Client: My target is a carboxymuconolactone decarboxylase family protein from Candidatus Methanomassiliicoccus intestinalis: MEEIPQQMDAKRAYGYLRNNSGAVGAAFHKMYETTLAESVLDKKTHELVYIAYLAATKEYSGLELHMKGLKKLGASRAEIESVILCGLAPVGMSLSYAYQTAMRAYDEE

My starting antibody Fv, numbered sequentially along each chain, is: VH: EVQLQQSGAELVRPGASVKLSCKASGYTFTSARMHWVKQTPVHGLEWIGAIFIDNGKTVYNQKFKGKATLTADISSTTAYMELRSLTSEDSAVYFCISDVNYGGKYYWGQGTTLTVSS VL: DIVMTQSPSSLAVSAGEKVTLSCKSSQSLEDYTGFLTELAWYQQKPGLSPTLLIYWASTRKSGVPDRFTGSGSGTDFTLTITSVQAEDLAVYYCKQDKDGDTFGGGTKLEIK

Consultant: All structures and outcomes here come from computation, not experiment.

Client: I need a binder at least as good as the starting parent. Does VH N101M with VL T59R clear that bar?

Consultant: Yes, it is predicted to surpass it and becomes the parent. In CDR-H3, Met101 trades a hydrogen bond to target Leu41's backbone for packing against Val40. In CDR-L2, threonine only grazed target Glu33, whereas Arg59 forms a salt bridge with it and hydrogen-bonds to Thr34. Either mutation could be responsible.

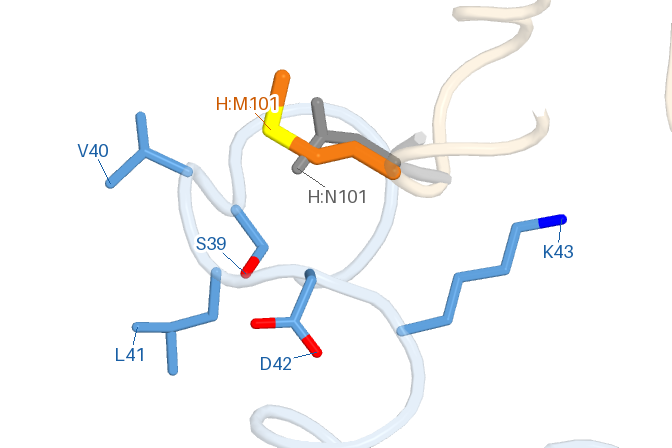
VH N101M beside target Val40 and Leu41, with the old side chain gray, the new orange and target residues blue. The close-ups each come from a single predicted structure, whose polar contacts are dashed; a bond that most other predictions lack is treated as absent in the text.

Client: Does VH Y106H hold the target more tightly?

Consultant: Seemingly not; its predicted grip stays similar, so the parent stands. Either ring at this CDR-H3 position merely brushes target Lys43.

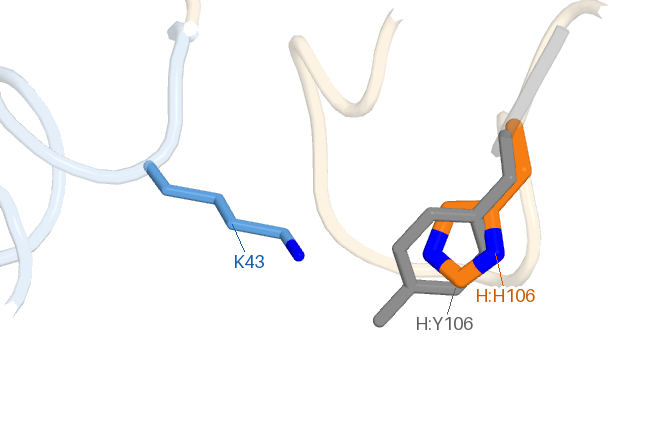
VH Y106H near target Lys43.

Client: Does VH Y102S retain less affinity than the parent?

Consultant: Yes, less is predicted. Tyr102 in CDR-H3 lies against target Leu36, Lys43, His46 and Glu47, and hydrogen-bonds to Glu47. Serine's bond to the target's Leu41 backbone apparently cannot replace that broad contact.

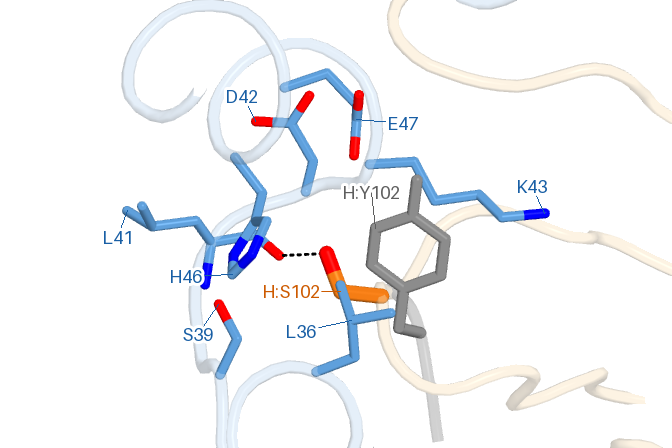
VH Y102S with target Leu36, Lys43, His46 and Glu47.

Client: Give me a call on VH R33Q with VL Y32M: keep, cut or indifferent?

Consultant: Indifferent; predicted binding is flat, so the parent stays. In CDR-H1, Gln33 removes a positive charge near target Lys43 but gives up a hydrogen bond to Lys72's backbone. In CDR-L1, Met32 packs against target Lys68, where tyrosine only skimmed Lys11 and Leu65.

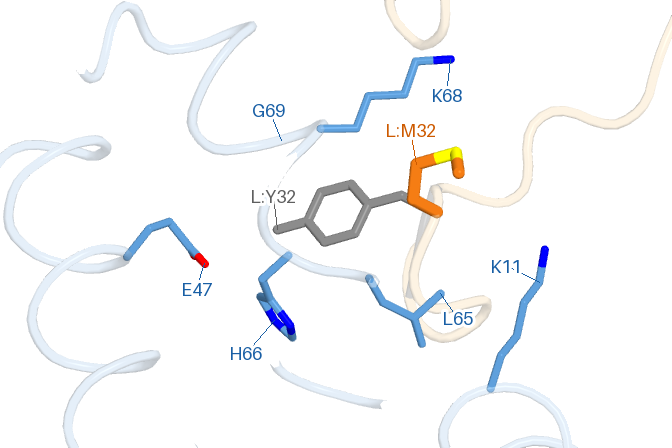
VL Y32M near target Lys11, Leu65 and Lys68.

Client: Where does the design with VH R33V and V100A plus VL T33G and Y55K stand?

Consultant: Behind the parent, by prediction. VL Gly33 loses threonine's packing on target Leu65 and His66, a plausible but unisolated cost. VH Val33 and the framework's VL Lys55 make no lasting contact, while VH Ala100 keeps the backbone hydrogen bond to target Lys43.

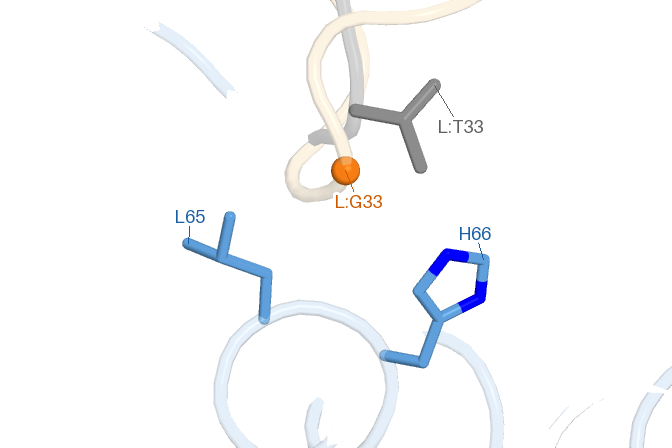
VL T33G beside target Leu65 and His66.

Client: Is VH M101I and Y102M with VL Y55R and R59K at least as good as the parent?

Consultant: No, it is predicted to fall short. VH Ile101 still rests on target Val40, and VH Met102 keeps much of tyrosine's packing but loses Glu47. VL Lys59 drops the salt bridge to target Glu33, and VL Arg55 finds no steady partner. New backbone bonds from CDR-H3 apparently fail to compensate.

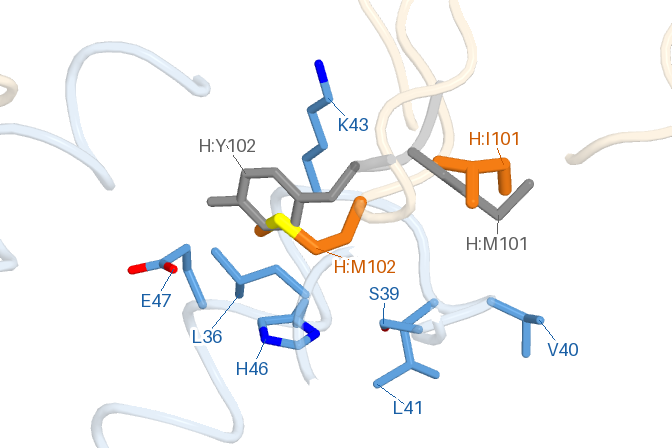
VH Y102M and M101I with target Leu36, Val40, Lys43 and Glu47.

Client: Does VL G34S bind more tightly?

Consultant: Seemingly not; its modelled grip loosens. This CDR-L1 residue's backbone hydrogen bond moves from target Arg18 to Tyr32, and neighbouring VL Phe35 loses its bond to target His29 while gaining other packing. Glycine may permit a loop shape that serine disfavors.

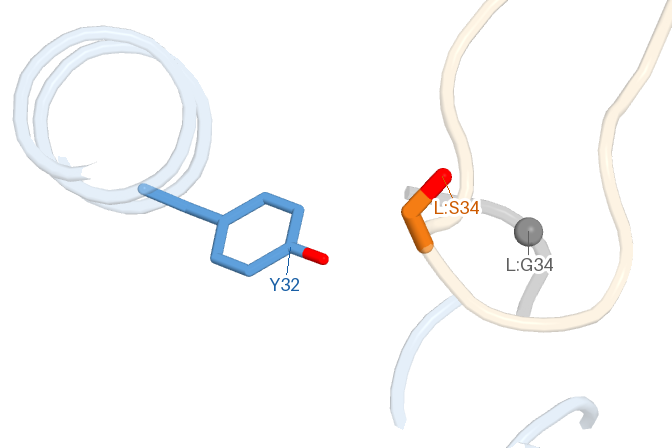
VL G34S near target Tyr32, with the old binder laid onto the new pose.

Client: Does VH R33D have less affinity than the parent?

Consultant: No, predicted affinity is the same, and the parent is unchanged. Aspartate makes no steady target contact. Losing arginine's repulsion with target Lys43 may offset losing its bond to Lys72.

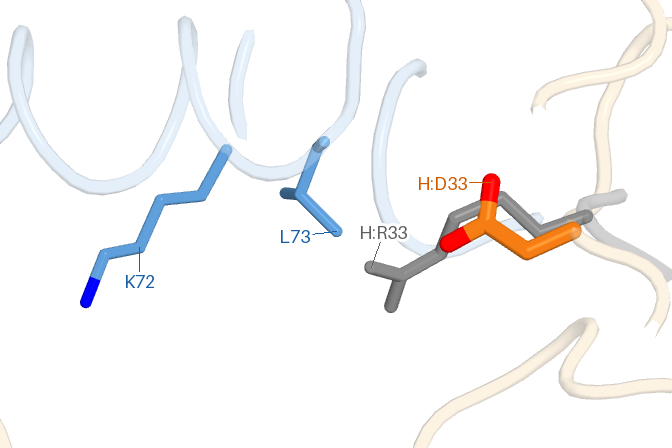
VH R33D near target Lys72 and Leu73.

Client: What is your call on VL F35Y?

Consultant: Indifferent; computed binding is flat, so phenylalanine stays. Both rings pack against target Tyr14 and Tyr32, with the same backbone bond to His29. The hydroxyl adds no evident contact.

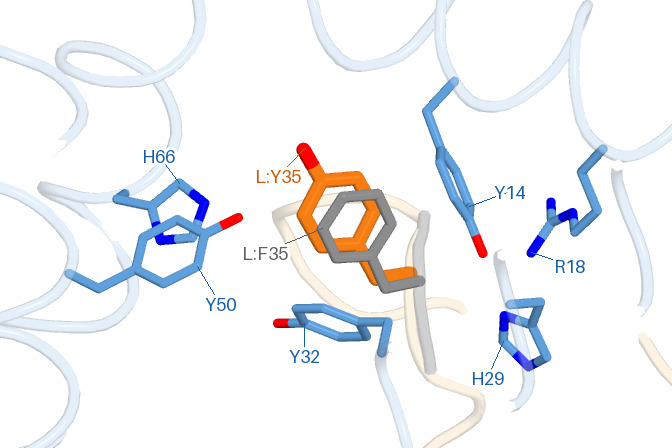
VL F35Y with target Tyr14, His29 and Tyr32.

Client: Where does VL L36A stand relative to the parent?

Consultant: Far behind in predicted binding. This CDR-L1 leucine nestles against target Tyr32 and Leu36, and alanine holds neither. The shorter side chain probably leaves a gap in an important hydrophobic patch.

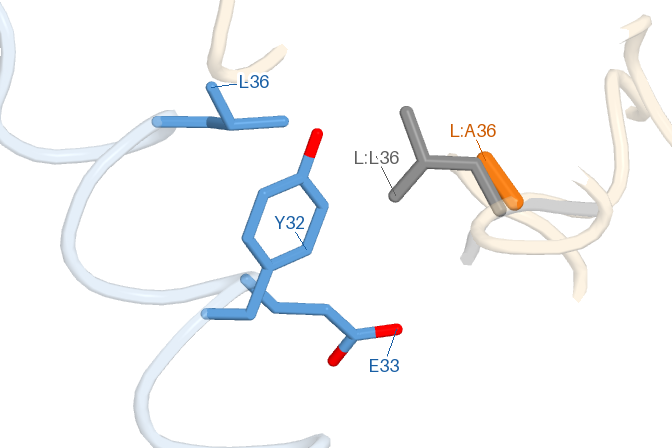
VL L36A beside target Tyr32 and Leu36.

Client: Does VL E30W clear the parent's bar?

Consultant: Yes, it is predicted to match the parent, though without replacing it. Glutamate's salt bridge to target Arg18 gives way to tryptophan packing on the same residue, apparently an even exchange.

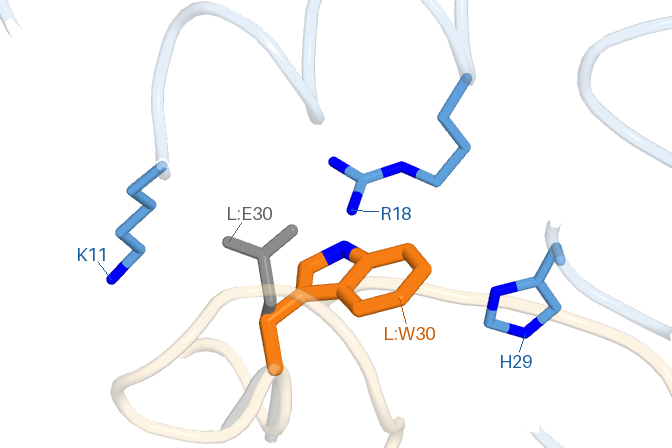
VL E30W near target Arg18.

Client: Does VL Y32H hold on more tightly?

Consultant: Seemingly yes, by prediction, and it becomes the parent. Tyrosine only skimmed the target, but histidine hydrogen-bonds to the backbone of target Leu65 and Gly69 and packs against Lys68 and Gly69. Methionine also reached Lys68 in a design showing no gain, so the polar ring's bonds probably matter.

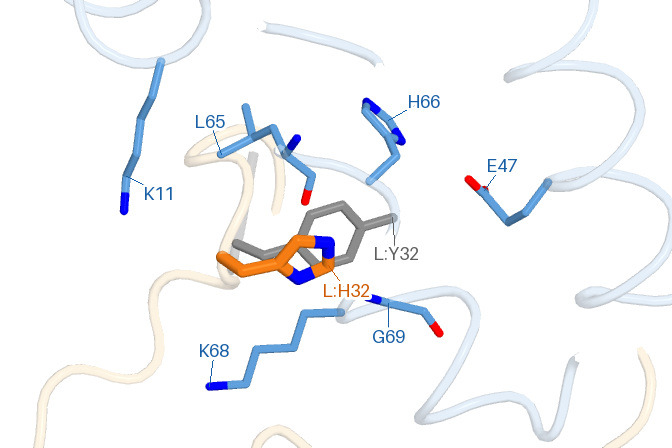
VL Y32H with target Leu65, Lys68 and Gly69.

Client: Does VH F52E with VL K98F retain less affinity?

Consultant: Yes, it is expected to. In CDR-H2, Glu52 gives up phenylalanine's packing on target Lys72, Leu73 and Gly74. In CDR-L3, Phe98 keeps the backbone bond to Lys72. VL His32 also loses both its hydrogen bonds, so the missing ring is only one suspect.

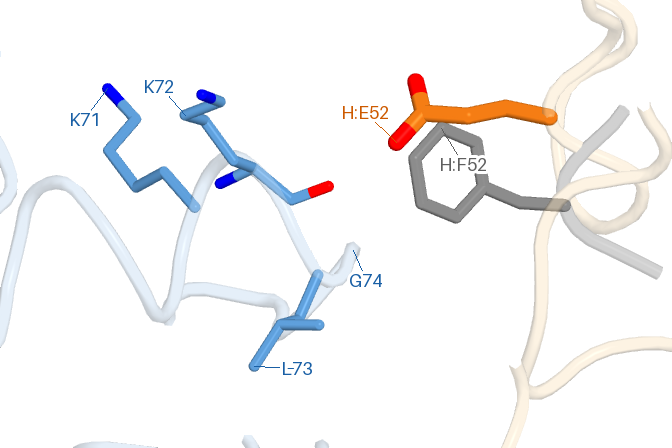
VH F52E beside target Lys72, Leu73 and Gly74.

Client: Keep, cut or indifferent on VH S31F, D54R and V100L with VL R59N?

Consultant: Cut; predicted binding worsens greatly. VH Arg54 gains a salt bridge to target Glu79 but puts a like charge beside Lys44, aspartate's former partner. VL Asn59 replaces the salt bridge to target Glu33 with hydrogen bonds to Lys30 and Glu33. VH Phe31 and Leu100 both pack on target Asp42. The disrupted charge pairs may be responsible, but neither is isolated.

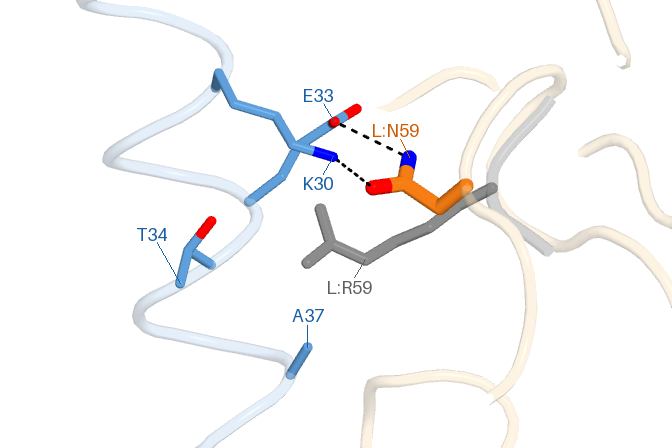
VL R59N near target Lys30, Glu33 and Thr34.

Client: Where does VH F52Y and Y106Q with VL K98Y and D101E stand?

Consultant: Ahead in the predictions, making it the parent. VH Tyr52 preserves the ring's packing and adds a hydrogen bond to target Lys72's backbone. VH Gln106 loses a bond that tyrosine makes to target Lys43 in the outgoing parent. VL Tyr98 keeps its backbone bond, and VL position 101 still lacks steady contact. Tyr52 is a plausible contributor, but the credit stays with the set.

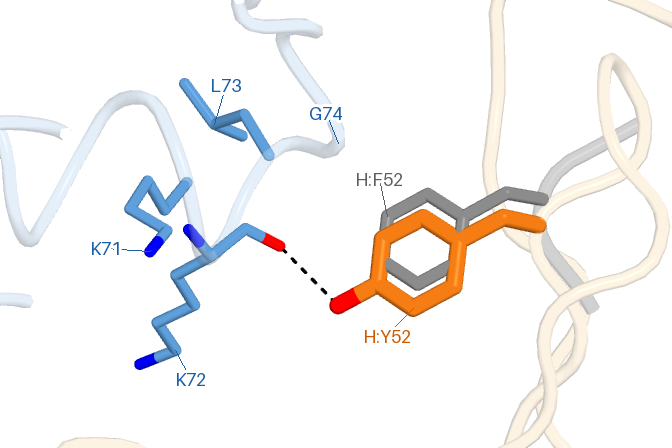
VH F52Y with target Lys72, Leu73 and Gly74.

Client: Is VL R59K at least as good as that parent?

Consultant: No, it is predicted to fall short. Arginine packs and pairs with target Glu33 and hydrogen-bonds to Thr34, while lysine barely reaches them. Charge alone seems insufficient without arginine's longer reach and broad hydrogen-bonding tip.

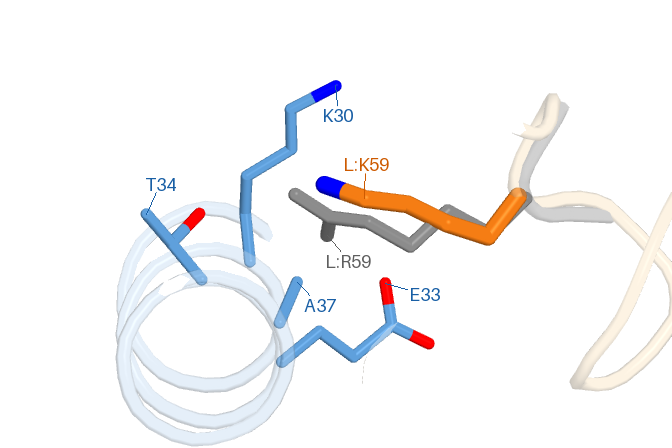
VL R59K near target Glu33 and Thr34.

Client: Which design is best overall?

Consultant: It carries VH F52Y, N101M and Y106Q with VL Y32H, T59R, K98Y and D101E. It is predicted to bind far better than the start, with a confidently modelled interface: VH: EVQLQQSGAELVRPGASVKLSCKASGYTFTSARMHWVKQTPVHGLEWIGAIYIDNGKTVYNQKFKGKATLTADISSTTAYMELRSLTSEDSAVYFCISDVMYGGKQYWGQGTTLTVSS VL: DIVMTQSPSSLAVSAGEKVTLSCKSSQSLEDHTGFLTELAWYQQKPGLSPTLLIYWASRRKSGVPDRFTGSGSGTDFTLTITSVQAEDLAVYYCKQDYDGETFGGGTKLEIK

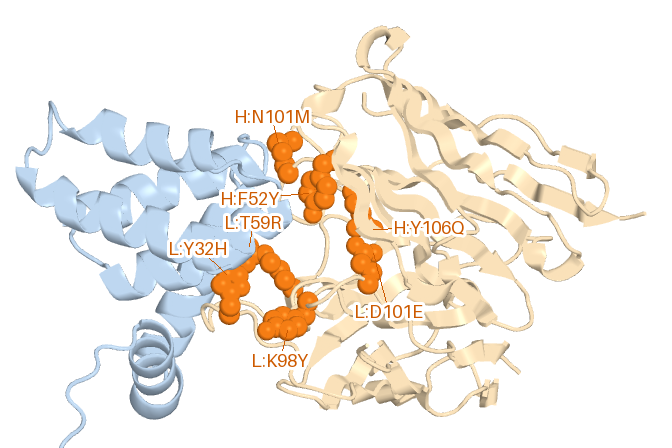
The final complex, with the target pale blue, the binder pale orange and side chains that differ from the start as orange spheres.

Client: What does this target want from a binder?

Consultant: The predictions favor leucine at VL 36 against target Tyr32 and Leu36, and tyrosine at VH 102 spanning target Leu36, Lys43, His46 and Glu47. They also favor arginine at VL 59 for target Glu33, histidine at VL 32 for the backbone of target Leu65 and Gly69, and glycine at VL 34.

Less certain, because they come from combined mutations, are an aromatic ring at VH 52, methionine at VH 101, threonine at VL 33 and aspartate at VH 54 facing target Lys44. VH 33, VH 106 and VL 30 tolerate the substitutions tried, and VL 35 accepts phenylalanine or tyrosine.

The predictions argue against shrinking the main packing side chains, adding a side chain at VL 34, or treating lysine as a stand-in for VL Arg59.